Student: The target is the SMC-Scp complex subunit ScpB from the TACK group of archaea, possibly just one domain of it. Its sequence is: MSSWERAKRLLEALLFASSRAVDEGTIERVCGLRGEEIGEAVREINEELAGHPFIVEALDGKYLMKLKREYEIAVSSFFESKLLSKAELRTLAVIAANEPLDISSLVAYRGGASRRHLRKLRSLGLISVSREGRRKVLRTTAKFKSMFSIESGGEIVEPGDGGSGDKT

The starting design, a 63-residue minibinder, is: MSEEEKKEELKKEFQKLFSEYFRKLKKLLKNGKKSGKTEKEIEELIEILAELAKEFQLKFLNR

A model of the two together, with the target as the first chain:
Amino acid sequence: MSSWERAKRLLEALLFASSRAVDEGTIERVCGLRGEEIGEAVREINEELAGHPFIVEALDGKYLMKLKREYEIAVSSFFESKLLSKAELRTLAVIAANEPLDISSLVAYRGGASRRHLRKLRSLGLISVSREGRRKVLRTTAKFKSMFSIESGGEIVEPGDGGSGDKT
Amino acid sequence: MSEEEKKEELKKEFQKLFSEYFRKLKKLLKNGKKSGKTEKEIEELIEILAELAKEFQLKFLNR
Repeated sequence: MSSWERAKRLLEALLFASSRAVDEGTIERVCGLRGEEIGEAVREINEELAGHPFIVEALDGKYLMKLKREYEIAVSSFFESKLLSKAELRTLAVIAANEPLDISSLVAYRGGASRRHLRKLRSLGLISVSREGRRKVLRTTAKFKSMFSIESGGEIVEPGDGGSGDKT
Repeated sequence: MSEEEKKEELKKEFQKLFSEYFRKLKKLLKNGKKSGKTEKEIEELIEILAELAKEFQLKFLNR
């Protein structure tokens, strides 16, 4: 991959990941692009995005990747009904980081509100609950791993589909 | 070329980005380090992952 292509992909990733407009100084530090290079990279990115619902806008020397308006409007209500809130996502991440995790430990880590998060996470098929004695134990599911962690660097996840923690 | 192939390629790129940020978040949440700096990093990662999840769900909703 050329250094130009790498810088362009980094810029795309930075703008995609950012929730607010990114200034040129930050782009230079992260992507190694400066001045006119930023504008050129954005133009090429927008050409590549032409058939997609995203666009990069320039706003007072800052850049923001956003949904094109027609898509934002069309999916906003549907998107909200299926979205994980930031709090729910954090609860999911705590479970993923510490699985197998009993519910008492989750509450100690996240607070009592996390119990409500479990209902939604379970209904979306992202976590499972199993009984181990009198304790309820939380694990992420194959669906979660398939959606968010596929090929995590070709690591443990491949064979670990059966790694439902049957170890003593 | 075909929209299905472009969609699949972008899906893999989104999943890769999500996985990288999620791994960073898992590391912070696993170690449980107590600092305001660590909590700020956790919040920033959560925001990134929430945006990726939105775009991922939108991108890959069945037609």

Where do they meet?

Tutor: The binder lays two helices against a largely helical surface. Its first helix brings Phe22, Leu25 and Leu29 to the target's Ala93, and Phe18 to the target's Phe148. Its second reaches the target's Lys86, Arg90 and Met147, among other residues. All the structures are models, and the effects on binding are estimates that no experiment has tested.

Student: What does R63N do to the starting design?

Tutor: Arg63, the binder's final residue, has no lasting contact with the target. The variant is predicted to bind more tightly and becomes the baseline, on which further mutations are made. Asn63 has no lasting contact either. The binder shifts on the target, but no interaction at this position explains the gain.

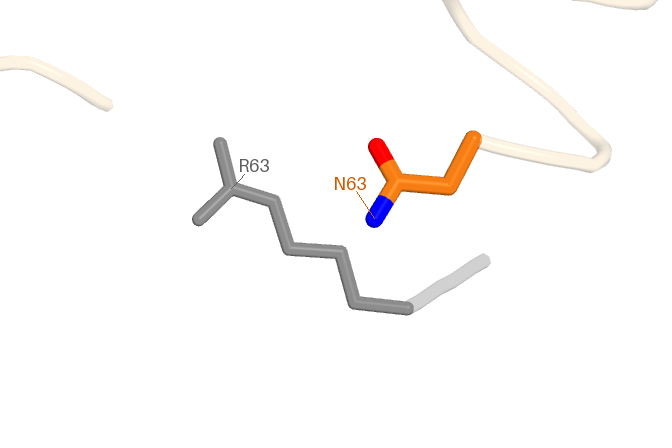
R63N, with no target residue near enough to draw; in the close-ups, the old side chain is gray, the new one orange and target residues blue. These views use one predicted model apiece and draw its polar contacts as dashes; a bond that most other predictions lack is treated as absent in the text.

Student: What about L29M, in the first helix?

Tutor: Leu29 rests against the target's Ala93 and Val94 and forms a backbone hydrogen bond with its Asn98. Predicted affinity falls sharply, so leucine stays. The variant has no reliable placement on the target. Methionine is also hydrophobic, but longer and unbranched, and it may fit poorly with the binder seated as it is here.

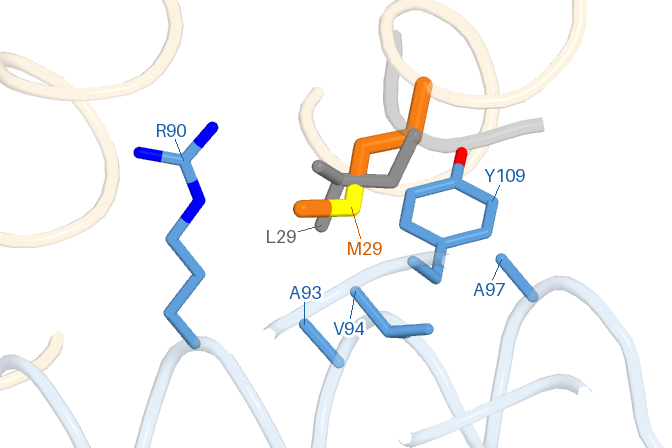
L29M beside the target's Ala93, Val94, Ala97 and Tyr109.

Student: And E43F/E55V, which replaces two acids with hydrophobic residues?

Tutor: Both glutamates are in the second helix, and neither holds a steady contact with the target. The pair is predicted to impair binding severely and is dropped. No dependable arrangement of the complex emerges. Losing negative charge near a basic stretch of the target could matter, but the two mutations cannot be judged separately.

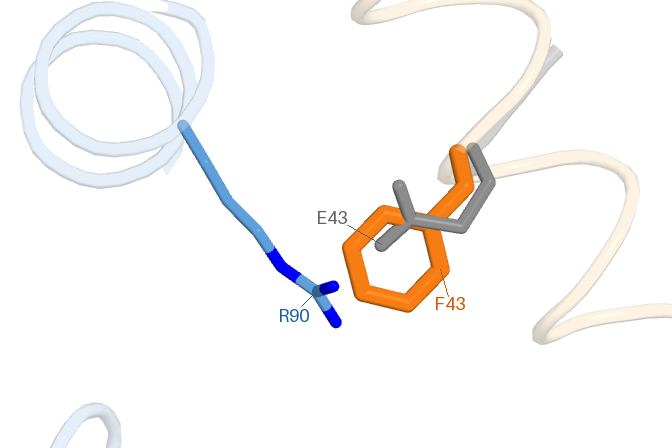
E43F near the target's Arg90.

Student: F22Y adds only a hydroxyl. What happens?

Tutor: Phe22 sits among the target's Ala93, Ala96, Phe144 and Ile150. Tyrosine is expected to hurt badly and is not kept. The model cannot place this variant with confidence. These neighbors are all nonpolar, so the hydroxyl probably takes up scarce room and gives up water without finding a hydrogen-bond partner.

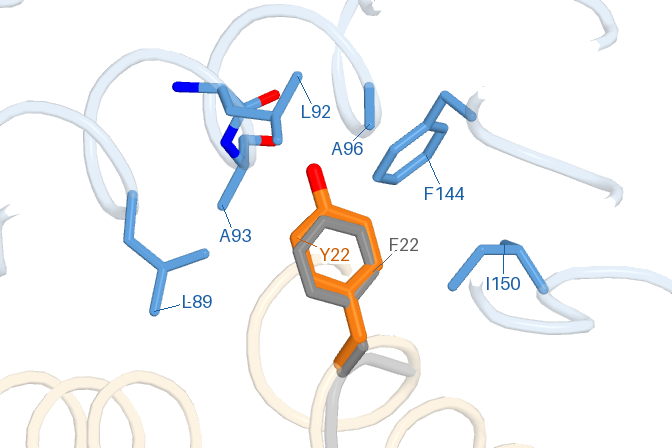
F22Y among the target's Ala93, Ala96, Phe144 and Ile150.

Student: What if position 55 changes alone, with E55S?

Tutor: Glu55 has no stable partner on the target in this baseline. The variant is predicted to bind more weakly, so glutamate remains. Ser55 finds no partner either, and the binder moves: its Ser19 gains a hydrogen bond to the backbone of the target's Phe148, while its Ile42 leaves the target's Arg90. The effect looks indirect, perhaps through charge or serine's weaker preference for helices.

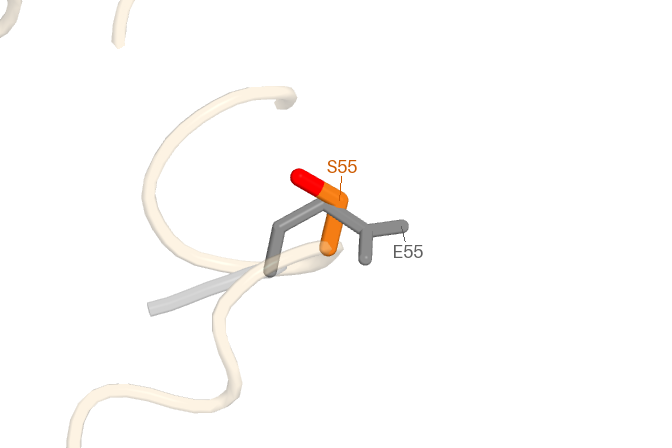
E55S, with no target residue within drawing distance.

Student: How does R23L/E39R fare?

Tutor: The binder's Arg23 has no steady contact in the baseline, while its Glu39 forms a salt bridge with the target's Arg90. Predicted affinity falls steeply, and the baseline stands. There is no trustworthy complex to inspect. An arginine at 39 would turn attraction to Arg90 into repulsion, a plausible cause, though R23L may contribute too.

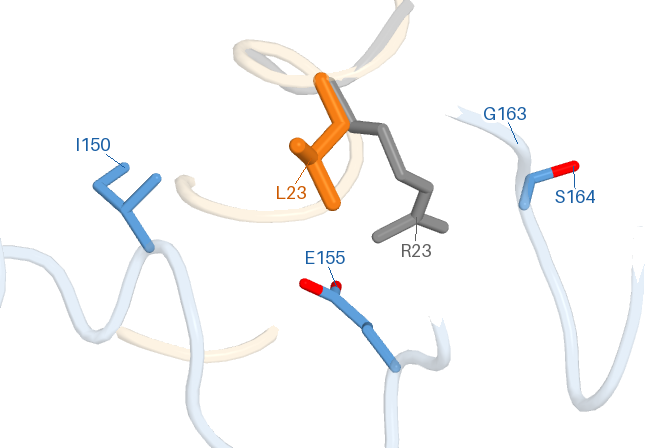
R23L near the target's Ile150 and Glu155.

Student: And K27E/N62K?

Tutor: Lys27 makes no regular contact, and Asn62, in the binder's tail, lies against the target's Phe79. Together they are predicted to impair binding, and neither is retained. The binder shifts, with Glu27 still unengaged and Lys62 only grazing the target's Phe16 and Ser18. Losing the Phe79 contact may be the cost, but neither mutation is seen alone.

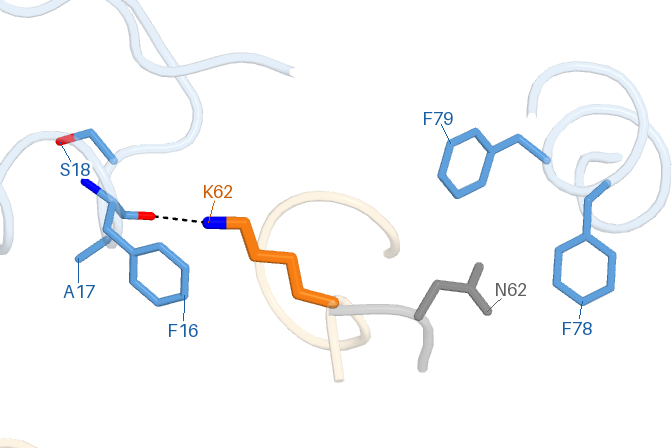
N62K near the target's Phe16, Ser18 and Phe79.

Student: What does an aromatic ring do in L49Y?

Tutor: Leu49, in the second helix, only brushes the target's Leu89. With tyrosine, the binder is predicted to bind far more weakly, so leucine stays. No convincing bound arrangement appears. A light contact need not mean spare room, and the ring may crowd either the target or the binder's own helices.

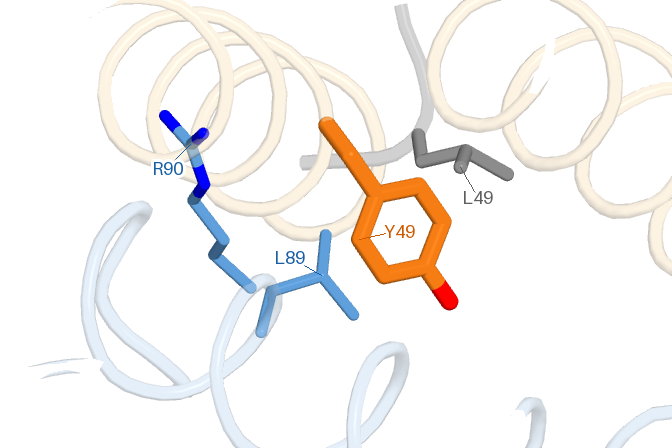
L49Y beside the target's Leu89 and Arg90.

Student: What about E51D/K54Y, further along that helix?

Tutor: Glu51 has no persistent contact, and Lys54 just skims the target's Leu83. Predicted affinity rises, and both mutations enter the baseline. Asp51 forms a salt bridge with the target's Lys86, while Tyr54 packs against that lysine and the target's Leu89. A lysine offers a charged tip and a hydrocarbon stem, and this pair seems to use both, though the credit cannot be divided.

The binder also moves. Its Phe22, Leu25 and Leu29 now meet the target's Ala97. Phe22 and Leu25 leave the target's Ala93, and Phe22 also leaves its Phe144.

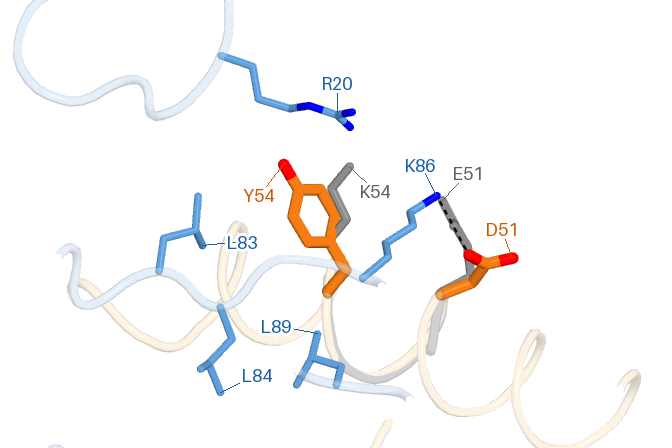
K54Y and E51D with the target's Leu83, Lys86 and Leu89.

Student: A53G removes a methyl group. What follows?

Tutor: Ala53 packs against the target's Leu89 and Phe148. The mutation is expected to help, and it is carried forward. Gly53 makes only glancing contact with those residues. Glycine usually destabilizes a helix, and the contacts do not account for the gain, although a smaller residue might let its neighbors settle more comfortably.

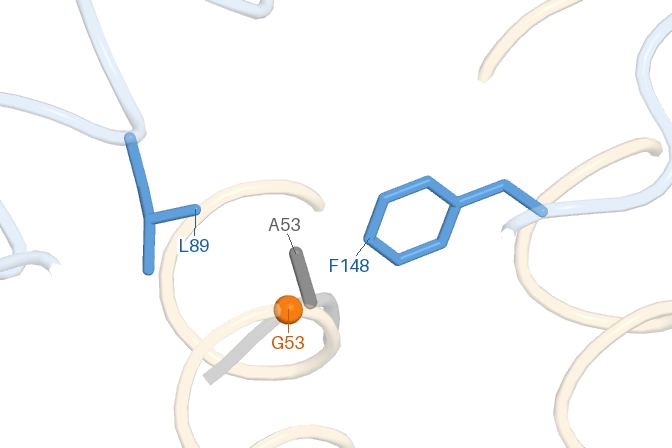
A53G facing the target's Leu89 and Phe148.

Student: And Q57L?

Tutor: Gln57 lies against the target's Leu83 and Leu84 and hydrogen-bonds to the backbone of Leu84. Predicted affinity falls a long way, so glutamine is retained. The binder takes up a different position, with Leu57 against the target's Lys82 and Leu83. A leucine side chain cannot hydrogen-bond, which suggests that glutamine's amide helps fix the binder against this loop.

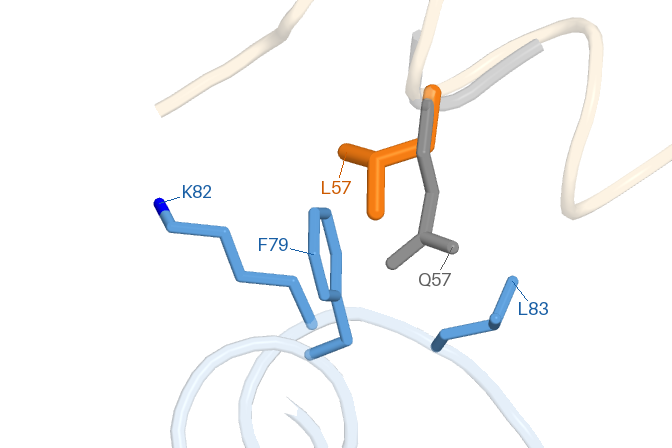
Q57L with the target's Phe79, Lys82 and Leu83.

Student: What happens back at position 22, with F22L?

Tutor: Phe22 now touches the target's Ala96, Ala97 and Ile150. Leucine is predicted to improve binding and joins the baseline. It keeps the alanine contacts and gives up Ile150, while the binder's Phe18 trades Ile150 for the target's Phe144. Taken with F22Y, which was made before the binder moved, this suggests that the spot suits a compact, wholly nonpolar side chain.

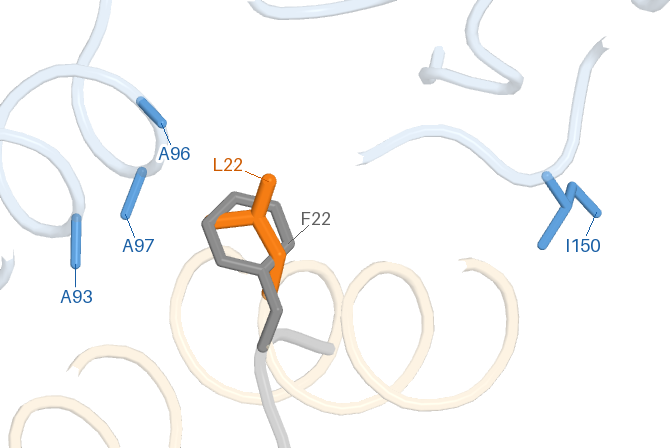
F22L with the target's Ala93, Ala96, Ala97 and Ile150.

Student: How does F14I/S19K/L29M/L58E turn out?

Tutor: Phe14 has no steady contact at this stage. Ser19 grazes the target's Phe148, Ser149 and Ile150, Leu29 rests on its Ala97, and Leu58 brushes its Leu83. The combination is predicted to bind more tightly and becomes the baseline.

Lys19 packs along the target's Ser149 and Ile150 and hydrogen-bonds to the Ser149 backbone. The binder's Gln15 goes from packing against Ser149 to hydrogen-bonding with it. Met29 reaches the target's Asn98 and Tyr109, while Ile14 and Glu58 have no steady partners. Longer side chains may be reaching the edges of the site, but no single mutation can take the credit. L29M alone was expected to hurt badly in an earlier baseline, so either the binder's new seating accommodates it or the other mutations outweigh its cost.

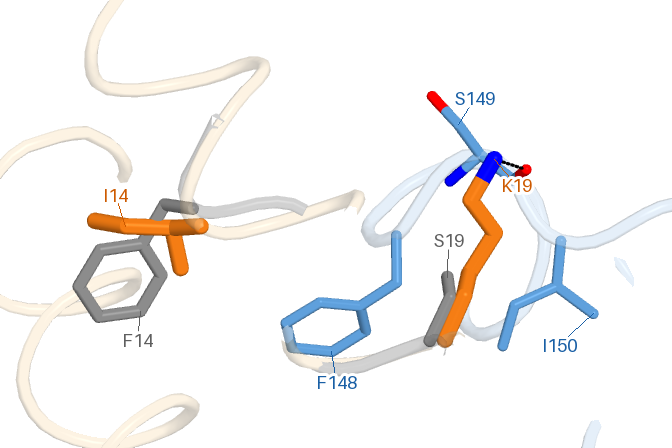
S19K and F14I, with the target's Phe148, Ser149 and Ile150.

Student: What about another glycine, F56G?

Tutor: Phe56 covers the target's Met147 and Phe148. Predicted affinity falls, and the phenylalanine stays. Gly56 has no lasting contact. The binder's Lys19 also loses its Ser149 hydrogen bond and Ile150 contact on the target, and Leu61 replaces Asn62 against the target's Leu83. Removing a whole ring probably leaves a hydrophobic patch uncovered and loosens the helix.

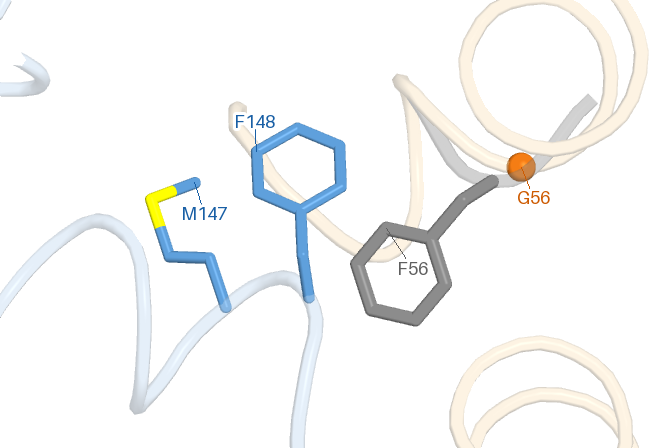
F56G beside the target's Met147 and Phe148.

Student: And L61V, near the end of the helix?

Tutor: Leu61 also touches the target's Met147. Predicted affinity is essentially unchanged, so the baseline keeps leucine. The shorter valine loses that contact, which suggests that this peripheral packing contributes little.

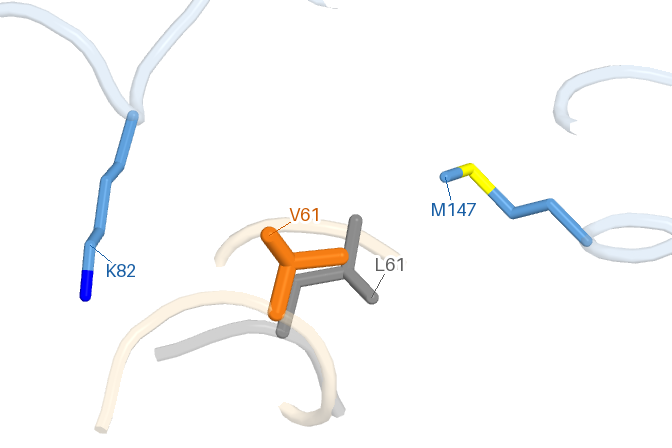
L61V near the target's Lys82 and Met147.

Student: E13R reverses a charge. What does that do?

Tutor: Glu13, in the first helix, has no regular partner on the target. The variant is predicted to bind about as tightly as the baseline and is not adopted. Arg13 has no partner either, although the binder's Phe18 regains the target's Ile150. This position is probably too far from the target for its charge to matter much.

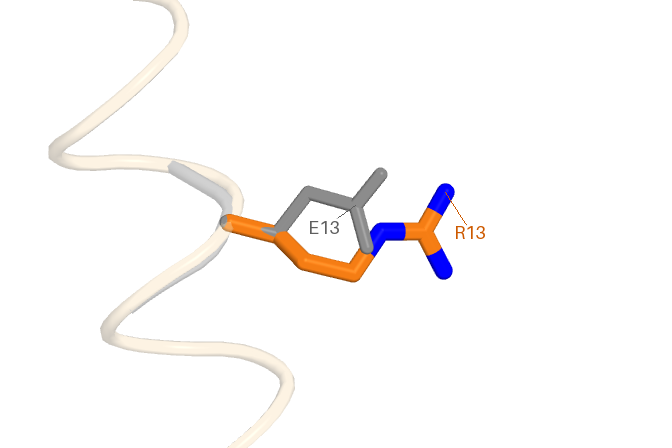
E13R, with no target residue close enough to show.

Student: What about A50L?

Tutor: Ala50 sits against the target's Leu89 and Arg90. Leucine is predicted to impair binding drastically, so alanine remains. The variant cannot be placed reliably on the target. The helices probably approach so closely here that a methyl group fits and a leucine pushes them apart.

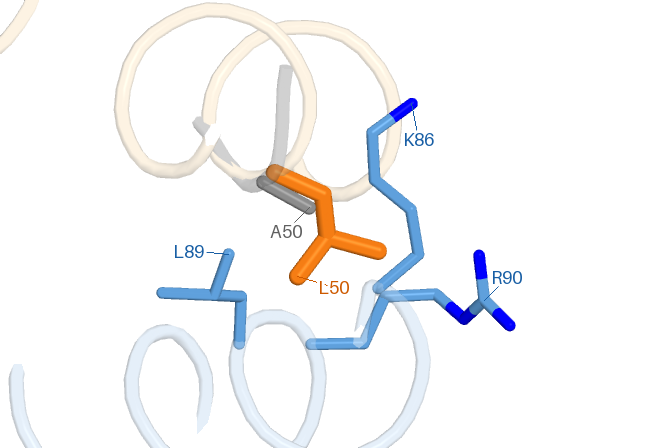
A50L facing the target's Lys86, Leu89 and Arg90.

Student: And T38D?

Tutor: Thr38, at the start of the second helix, makes no steady contact with the target. The mutation is expected neither to help nor to hurt, and threonine stays. Asp38 stays clear of the target, while the binder's Phe18 again picks up the target's Ile150. Both threonine and aspartate can cap a helix, so they may serve equally well.

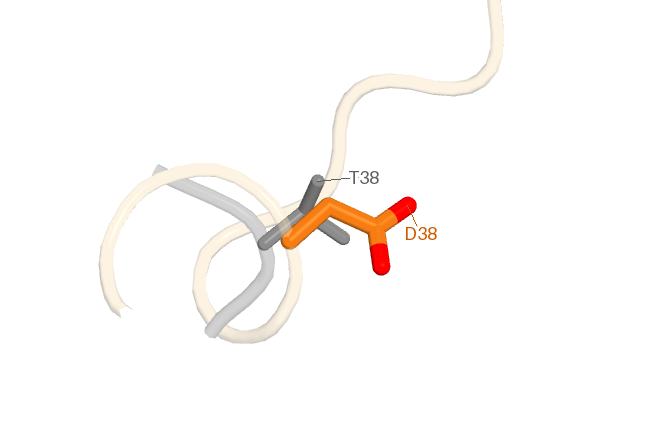
T38D, with no target residue near enough to appear.

Student: How does F60I compare?

Tutor: Phe60 has no lasting contact with the target. Predicted affinity holds about level, and the baseline is unchanged. Ile60 makes no lasting contact either, and the binder's Asn62 slips off the target's Leu83. Neither the ring nor that tail contact appears to matter much.

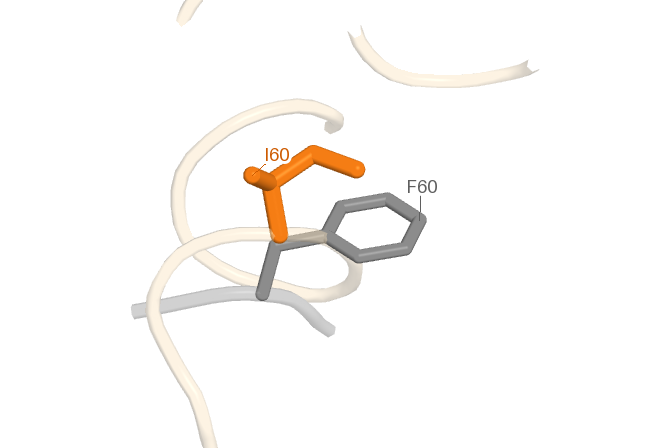
F60I, with no target residue in drawing range.

Student: Which design is best overall?

Tutor: The one carrying F14I/S19K/F22L/L29M/E51D/A53G/K54Y/L58E/R63N. It is predicted to bind far more tightly than the starting design, and its interface is modeled with confidence. Its sequence is: MSEEEKKEELKKEIQKLFKEYLRKLKKLMKNGKKSGKTEKEIEELIEILADLGYEFQEKFLNN

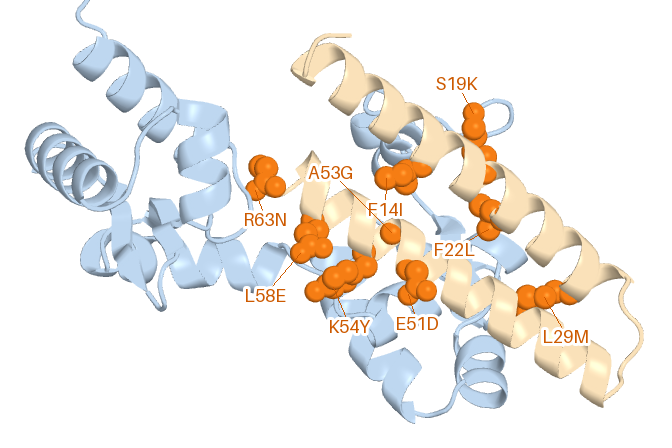
The whole final complex, with the target pale blue, the binder pale orange and side chains that differ from the start as orange spheres.

Student: So what does this target want from a binder?

Tutor: The predictions favor a close-fitting hydrophobic center with polar partners around it. On the binder's first helix, Leu22 and Leu25 cover the target's Ala97, and Phe18 meets its Phe144 and Phe148. On the second, Phe56 covers the target's Met147 and Phe148, while Ile46 and Leu49 meet its Val94 and Ala93, respectively. Positions 50 and 53, facing the target's Leu89, do best with very small residues.

At the edges, the favored design meets the target's positive charges with acids: Asp51 for Lys86, Glu47 for Arg90 and Glu43 for Arg110. The binder's Tyr54 adds packing against Lys86 and Leu89. The target's loops offer hydrogen bonds, with Gln57 reaching its Leu84 backbone and Gln15 and Lys19 its Ser149. Of these polar contacts, only that of Gln57 is probed by a single mutation.

The predictions argue against tyrosine at 22 or 49, leucine at 50, loss of the ring at 56 or the amide at 57, and serine in place of Glu55. Methionine at 29 is favored only in the later combination. Positions 13, 38, 60 and 61 tolerate the substitutions tried, with little change in predicted affinity.